User: The target is the flagellar assembly factor FliW from Paenibacillus.

Target sequence: MIVQSTRFGEIDVSDEQLITFEAGIFGFETNRRYALLQLDNEDPTFHVLQSLSDADLAFVIAEPFLFEPAYEFELPKAISEQLEIKNEGDTQVFGIVSVRAKDNVTMNLKAPIILNKKRNKAAQIILESTNHPIRHSLIKGGA

Starting nanobody, numbered sequentially: DVQLQASGGGSVQAGGSLRLSCVASQNLSSALSVGWYRQVPGSQRERVALINLLRTTAAGSVEGRFTISRDNAKNSIYLQMNNLKPEDSAVYYCRALWDYLYWGQGTQVTVSS

Expert: The structures and outcomes discussed here come from a structural model, so they are plausible predictions that no measurement has verified.

User: What does Asn52Arg + Leu53Met in the binder's CDR2 do?

Expert: The pair is predicted to impair binding. Asn52 hydrogen-bonds to the target's Asp43 and Thr45, whereas arginine forms a salt bridge with Asp43 and loses Thr45. Leu53 rests against the target's Phe46, Phe67 and Leu138, and methionine gives up Phe46. Either loss could matter, and the starting design remains the incumbent.

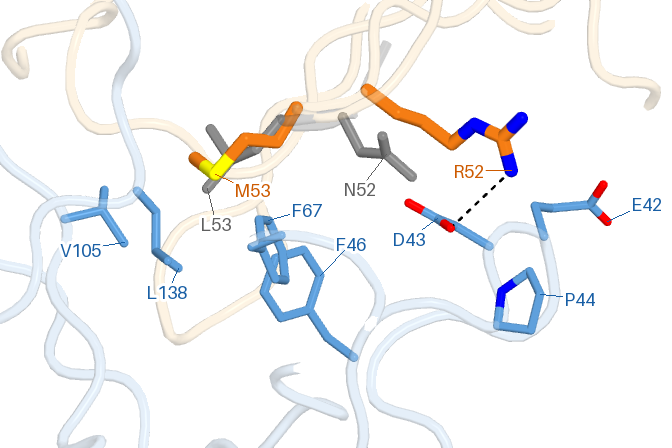
Asn52Arg + Leu53Met near the target's Asp43, Phe46, Phe67 and Leu138, with old side chains gray, new ones orange and target residues blue. In every panel, a dashed line is a polar contact in that particular model; the text goes by what most predictions agree on, which may be fewer bonds.

User: What about Ser29Leu + Ala31Val in CDR1?

Expert: This candidate comes out ahead in the prediction and becomes the incumbent. Leu29 still touches the target's Asp103, though without serine's hydrogen bond, and position 31 makes no lasting contact either way. New hydrogen bonds link the binder's Ser30 and Arg95 to the backbone of the target's Lys102 and Leu39, respectively. The benefit may therefore be indirect, and neither edit can be credited alone.

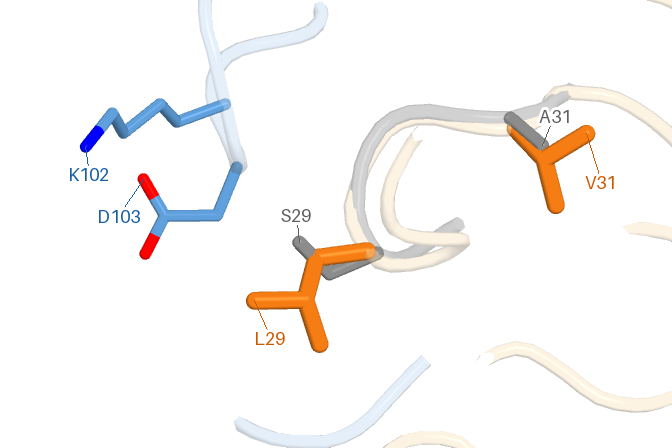
Ser29Leu + Ala31Val beside the target's Lys102 and Asp103.

User: How does Asp99Asn in CDR3 fare?

Expert: The modelled interaction gets much weaker, so Asp99 stays. Asparagine keeps aspartate's backbone hydrogen bond to the target's Arg7 and its contact with Val99, and adds a hydrogen bond to that valine's backbone. The binder's Ser30 loses its backbone-to-backbone bond with Lys102, but these contacts hardly explain so large a drop.

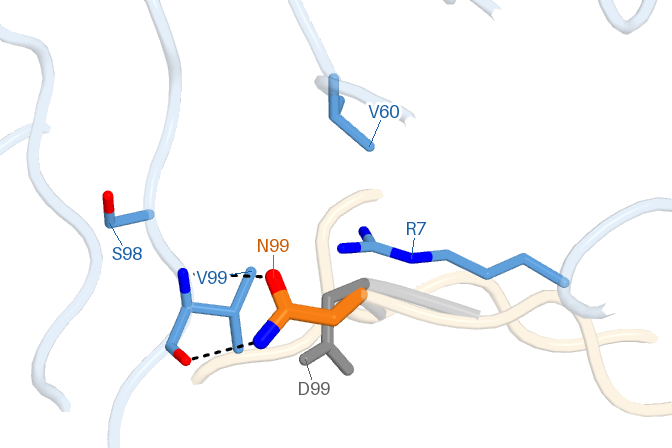
Asp99Asn with the target's Arg7, Ser98 and Val99.

User: And Asp99Thr at the same position?

Expert: It is predicted to bind far worse and is dropped. The model cannot place this binder reliably, so there are no new contacts to read. Threonine branches close to the backbone, which might disturb the loop's fit against the target's Arg7 and Val99.

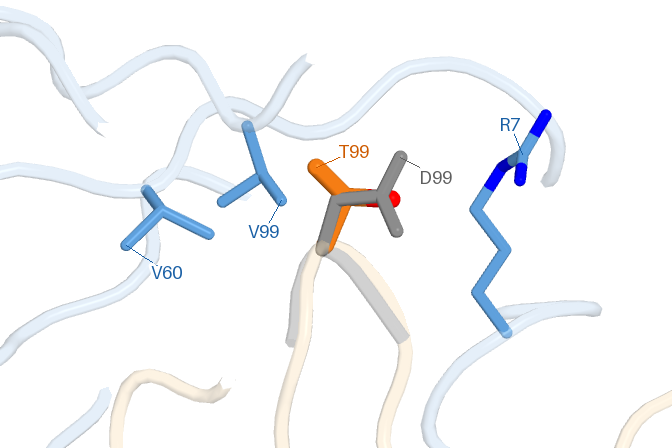
Asp99Thr near the target's Arg7, Val60 and Val99.

User: What happens with Leu53Asn in CDR2?

Expert: Predicted binding suffers greatly, and the incumbent stands. No dependable binding arrangement emerges. Leu53 lies among the target's Phe46, Phe67 and Leu138, a greasy patch whose side chains offer a polar amide no good hydrogen-bond partners. That mismatch is the likely cause.

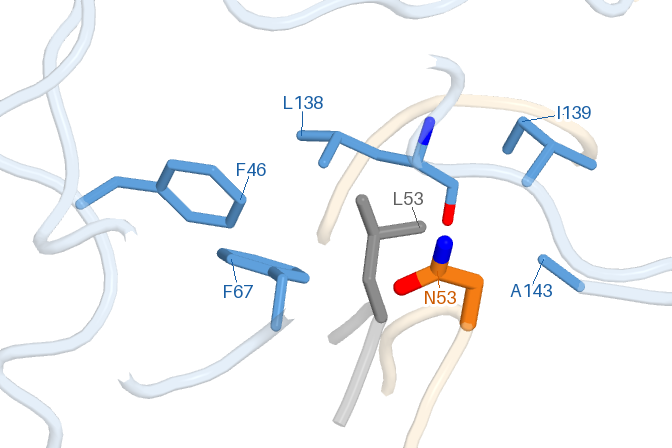
Leu53Asn laid onto the earlier design's pose, near the target's Phe46, Phe67 and Leu138.

User: What does Tyr100Ser in CDR3 do?

Expert: It is predicted to improve binding, giving a new incumbent. Both tyrosine and serine lie against the target's Arg7, so the contacts don't explain the gain. The ring is evidently dispensable, and a small polar side chain may sit more easily beside the arginine.

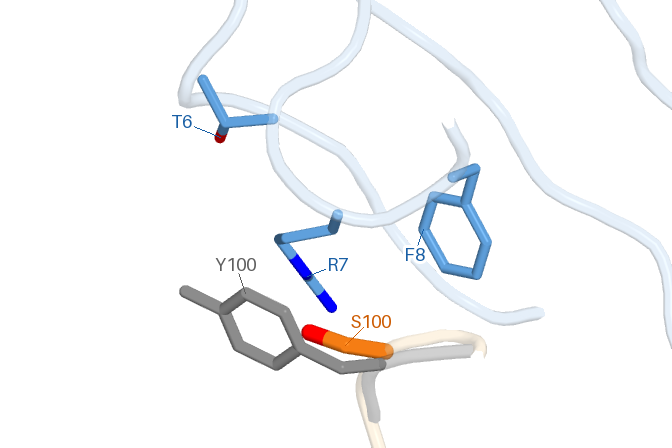
Tyr100Ser beside the target's Thr6, Arg7 and Phe8.

User: How about Asp99Trp + Ser100Trp?

Expert: This candidate falls far behind in the prediction and is set aside. Its position on the target becomes uncertain. Adjacent tryptophans may crowd the stretch where Asp99 and Ser100 meet the target's Arg7, though their separate effects are unknown.

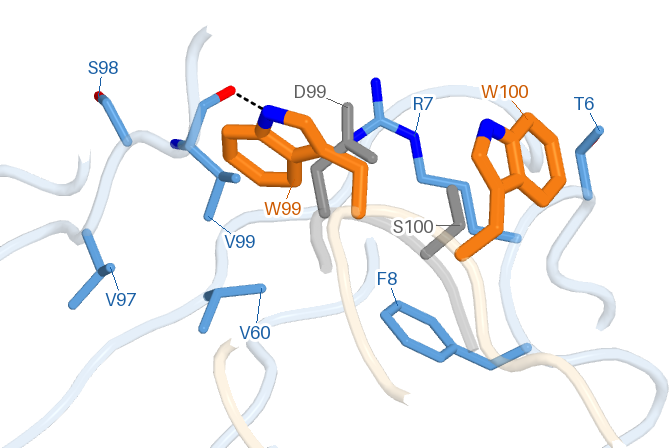
Asp99Trp + Ser100Trp near the target's Arg7, Phe8 and Val99.

User: What comes of Leu53Phe + Leu54Gln + Thr57Asn in CDR2?

Expert: The modelled interaction gets much weaker, and none of these is kept. Phe53 retains leucine's partners and also reaches the target's Val105 and Ile139. However, Gln54 leaves the surface that Leu54 covers, formed by Thr45, Leu66 and Phe67, and merely grazes Leu138, Ile139 and Lys140. Asn57 loses threonine's faint contact with Asp43.

The binder's Leu32 also loses the target's Val97 and Val105, and Asn52 loses its bond to Thr45. Disrupted hydrophobic packing is a plausible cause, but no single edit can be blamed.

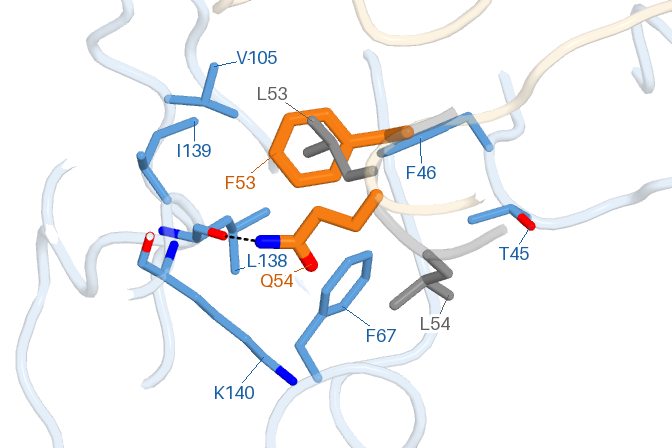
Leu53Phe + Leu54Gln among the target's Thr45, Phe46, Phe67, Val105 and Leu138.

User: And Leu97Phe + Leu101Ile in CDR3?

Expert: Together they are predicted to impair binding, so both leucines stay. Phe97 adds the target's Phe8 and Val60 to the existing Leu39 and Phe46 contacts. Ile101 keeps Phe8 and gains Leu39, but loses the backbone-to-backbone hydrogen bond with Arg7. The binder's Arg47 loses a salt bridge to Asp40, and Arg95 loses its bond to Leu39. The extra hydrophobic contact apparently fails to repay these polar losses.

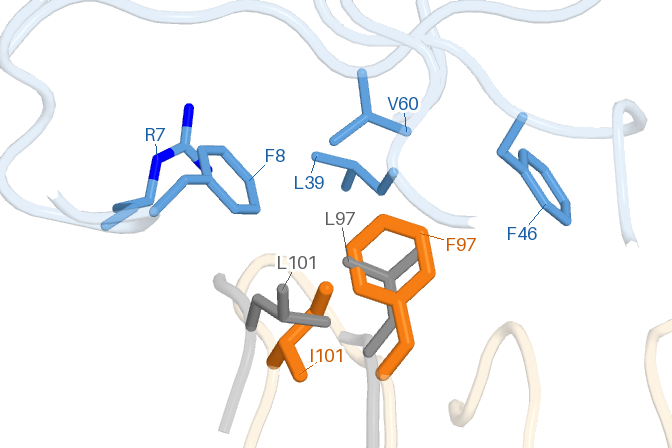
Leu97Phe + Leu101Ile with the target's Arg7, Phe8, Leu39, Phe46 and Val60.

User: What does Leu32Phe in CDR1 do?

Expert: The candidate is predicted to bind far worse and is discarded. The model finds no trustworthy placement for it. Leu32 nestles among the target's Phe46, Val97, Val99 and Val105. Phenylalanine is also hydrophobic, so the likely problem is the size and shape of its rigid ring.

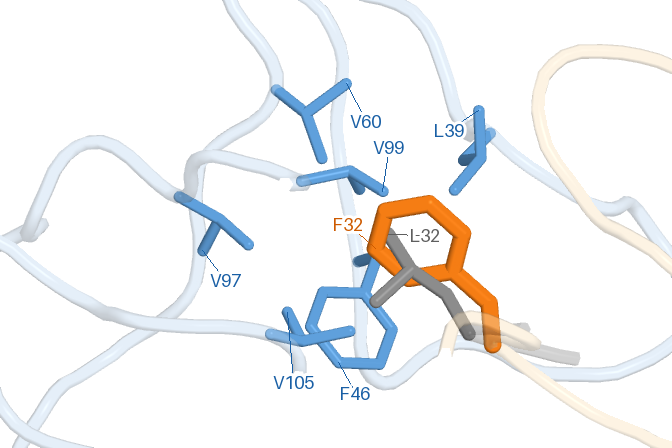
Leu32Phe among the target's Phe46, Val97, Val99 and Val105.

User: How does Asn27Tyr + Leu29Ser + Asp99Asn fare?

Expert: The modelled interaction gets stronger, and this becomes the incumbent. In CDR1, Tyr27 leans against the target's Lys102, which asparagine only brushes, and the restored Ser29 hydrogen-bonds to Asp103. Asn99 again keeps its bond to Arg7 and adds one to the backbone of the target's Val99.

Asp99Asn alone is strongly unfavorable in the earlier prediction, where the binder has Asn27, Leu29 and Tyr100. Its effect may depend on those positions, or the other edits may outweigh its cost.

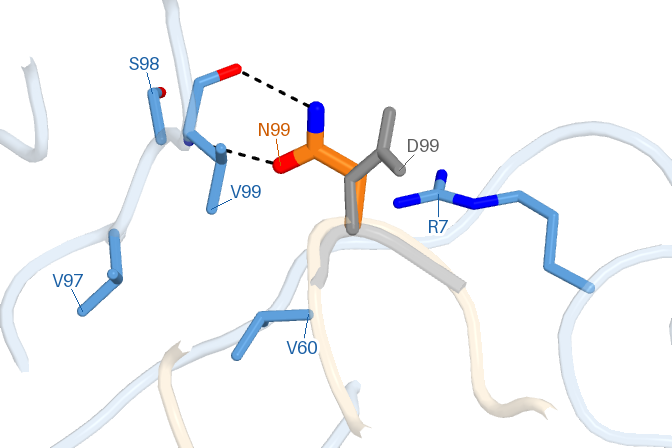
Asp99Asn with the target's Arg7, Val97, Ser98 and Val99.

User: What about Tyr27Trp + Ser29Asn + Arg95Lys?

Expert: This combination comes out far behind in the prediction, leaving the incumbent in place. Trp27 extends from the target's Lys102 to Val99 and Ala101, and Asn29 keeps the Asp103 hydrogen bond while also touching Lys102. In CDR3, Lys95 loses arginine's bond to the Leu39 backbone and only skims Asp40. That loss may contribute, but the CDR1 edits could be costly too.

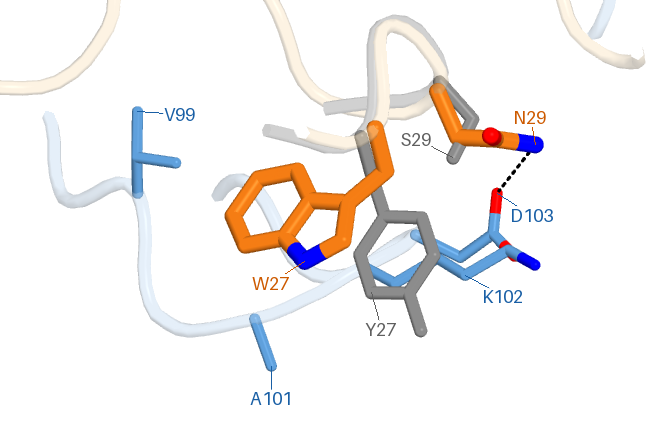
Tyr27Trp + Ser29Asn beside the target's Val99, Ala101, Lys102 and Asp103.

User: And Tyr27Phe alone?

Expert: Predicted binding is essentially unchanged, so Tyr27 stays. Phenylalanine lies against the target's Lys102 just as tyrosine does, suggesting that the hydroxyl adds little.

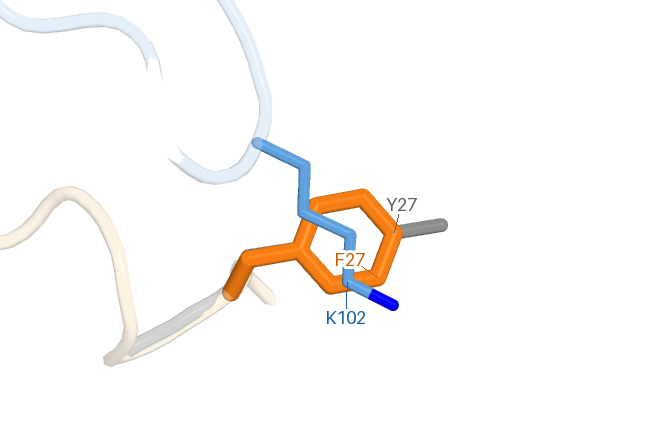
Tyr27Phe beside the target's Lys102.

User: What happens with Leu32Val + Leu50Gln + Asn52Arg?

Expert: These edits are predicted to impair binding severely, and none is carried forward. The new contacts are unknown because the binder cannot be positioned reliably. Valine may underfill Leu32's hydrophobic site, and arginine may lose Asn52's bond to the target's Thr45, as in the first candidate. Leu50 has only glancing contact with Asp40 and Asp43, but glutamine's share of the effect is unknown.

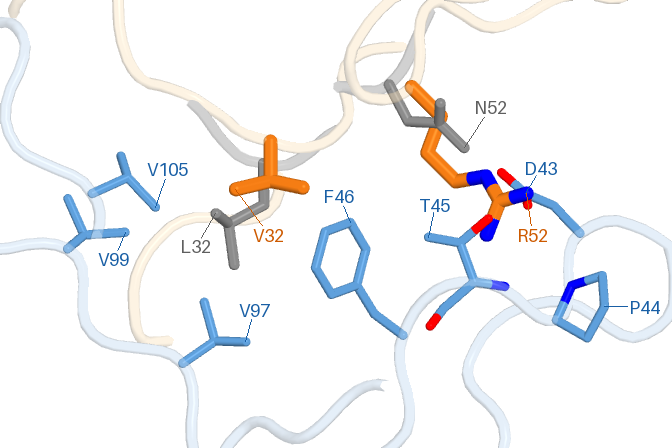
Leu32Val + Asn52Arg laid onto the earlier design's pose, near the target's Asp43, Thr45, Phe46 and Val97.

User: What does Tyr27His do?

Expert: It comes out about level in the prediction, and the incumbent is retained. Histidine also rests against the target's Lys102, so several kinds of flat ring seem to serve here.

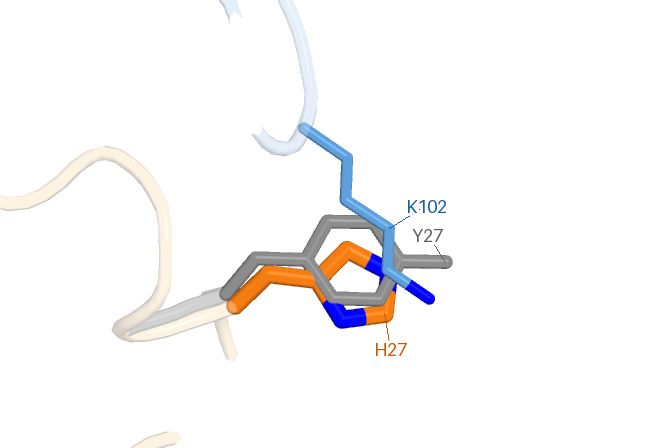
Tyr27His beside the target's Lys102.

User: Which design is best overall?

Expert: The incumbent, which differs from the start by Asn27Tyr + Ala31Val + Asp99Asn + Tyr100Ser. It is predicted to bind far better than the starting nanobody, with a confidently modelled interface.

Final sequence: DVQLQASGGGSVQAGGSLRLSCVASQYLSSVLSVGWYRQVPGSQRERVALINLLRTTAAGSVEGRFTISRDNAKNSIYLQMNNLKPEDSAVYYCRALWNSLYWGQGTQVTVSS

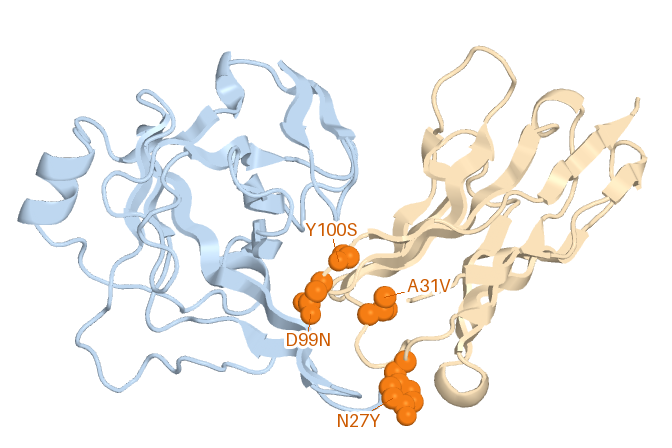
The whole final complex, with the target pale blue, the binder pale orange and side chains that differ from the start as orange spheres.

User: What does this target want from a binder?

Expert: The predictions favor well-fitted leucines on FliW's hydrophobic surface. The binder's Leu32 meets Phe46, Val97, Val99 and Val105, while Leu53 and Leu54 cover the patch around Phe67. Leu97 meets Leu39 and Phe46, and Trp98, never varied, touches the target's Val99.

Around these, the favored design keeps specific polar links from binder to target: Ser29 to Asp103, Tyr37 to Asp40, Arg47 to Glu42, Asn52 to Asp43 and Thr45, and Arg95 to the Leu39 backbone. The backbone of binder residues 99 and 101 bonds to Arg7, as does the small Ser100. Position 99 takes aspartate or, in the final context, asparagine, and position 27 accepts tyrosine, phenylalanine or histidine against Lys102.

The predictions disfavor phenylalanine at 32, asparagine at 53, threonine at 99 and paired tryptophans at 99 and 100. They also argue against combinations that gain contact with bulkier side chains while giving up established hydrogen bonds.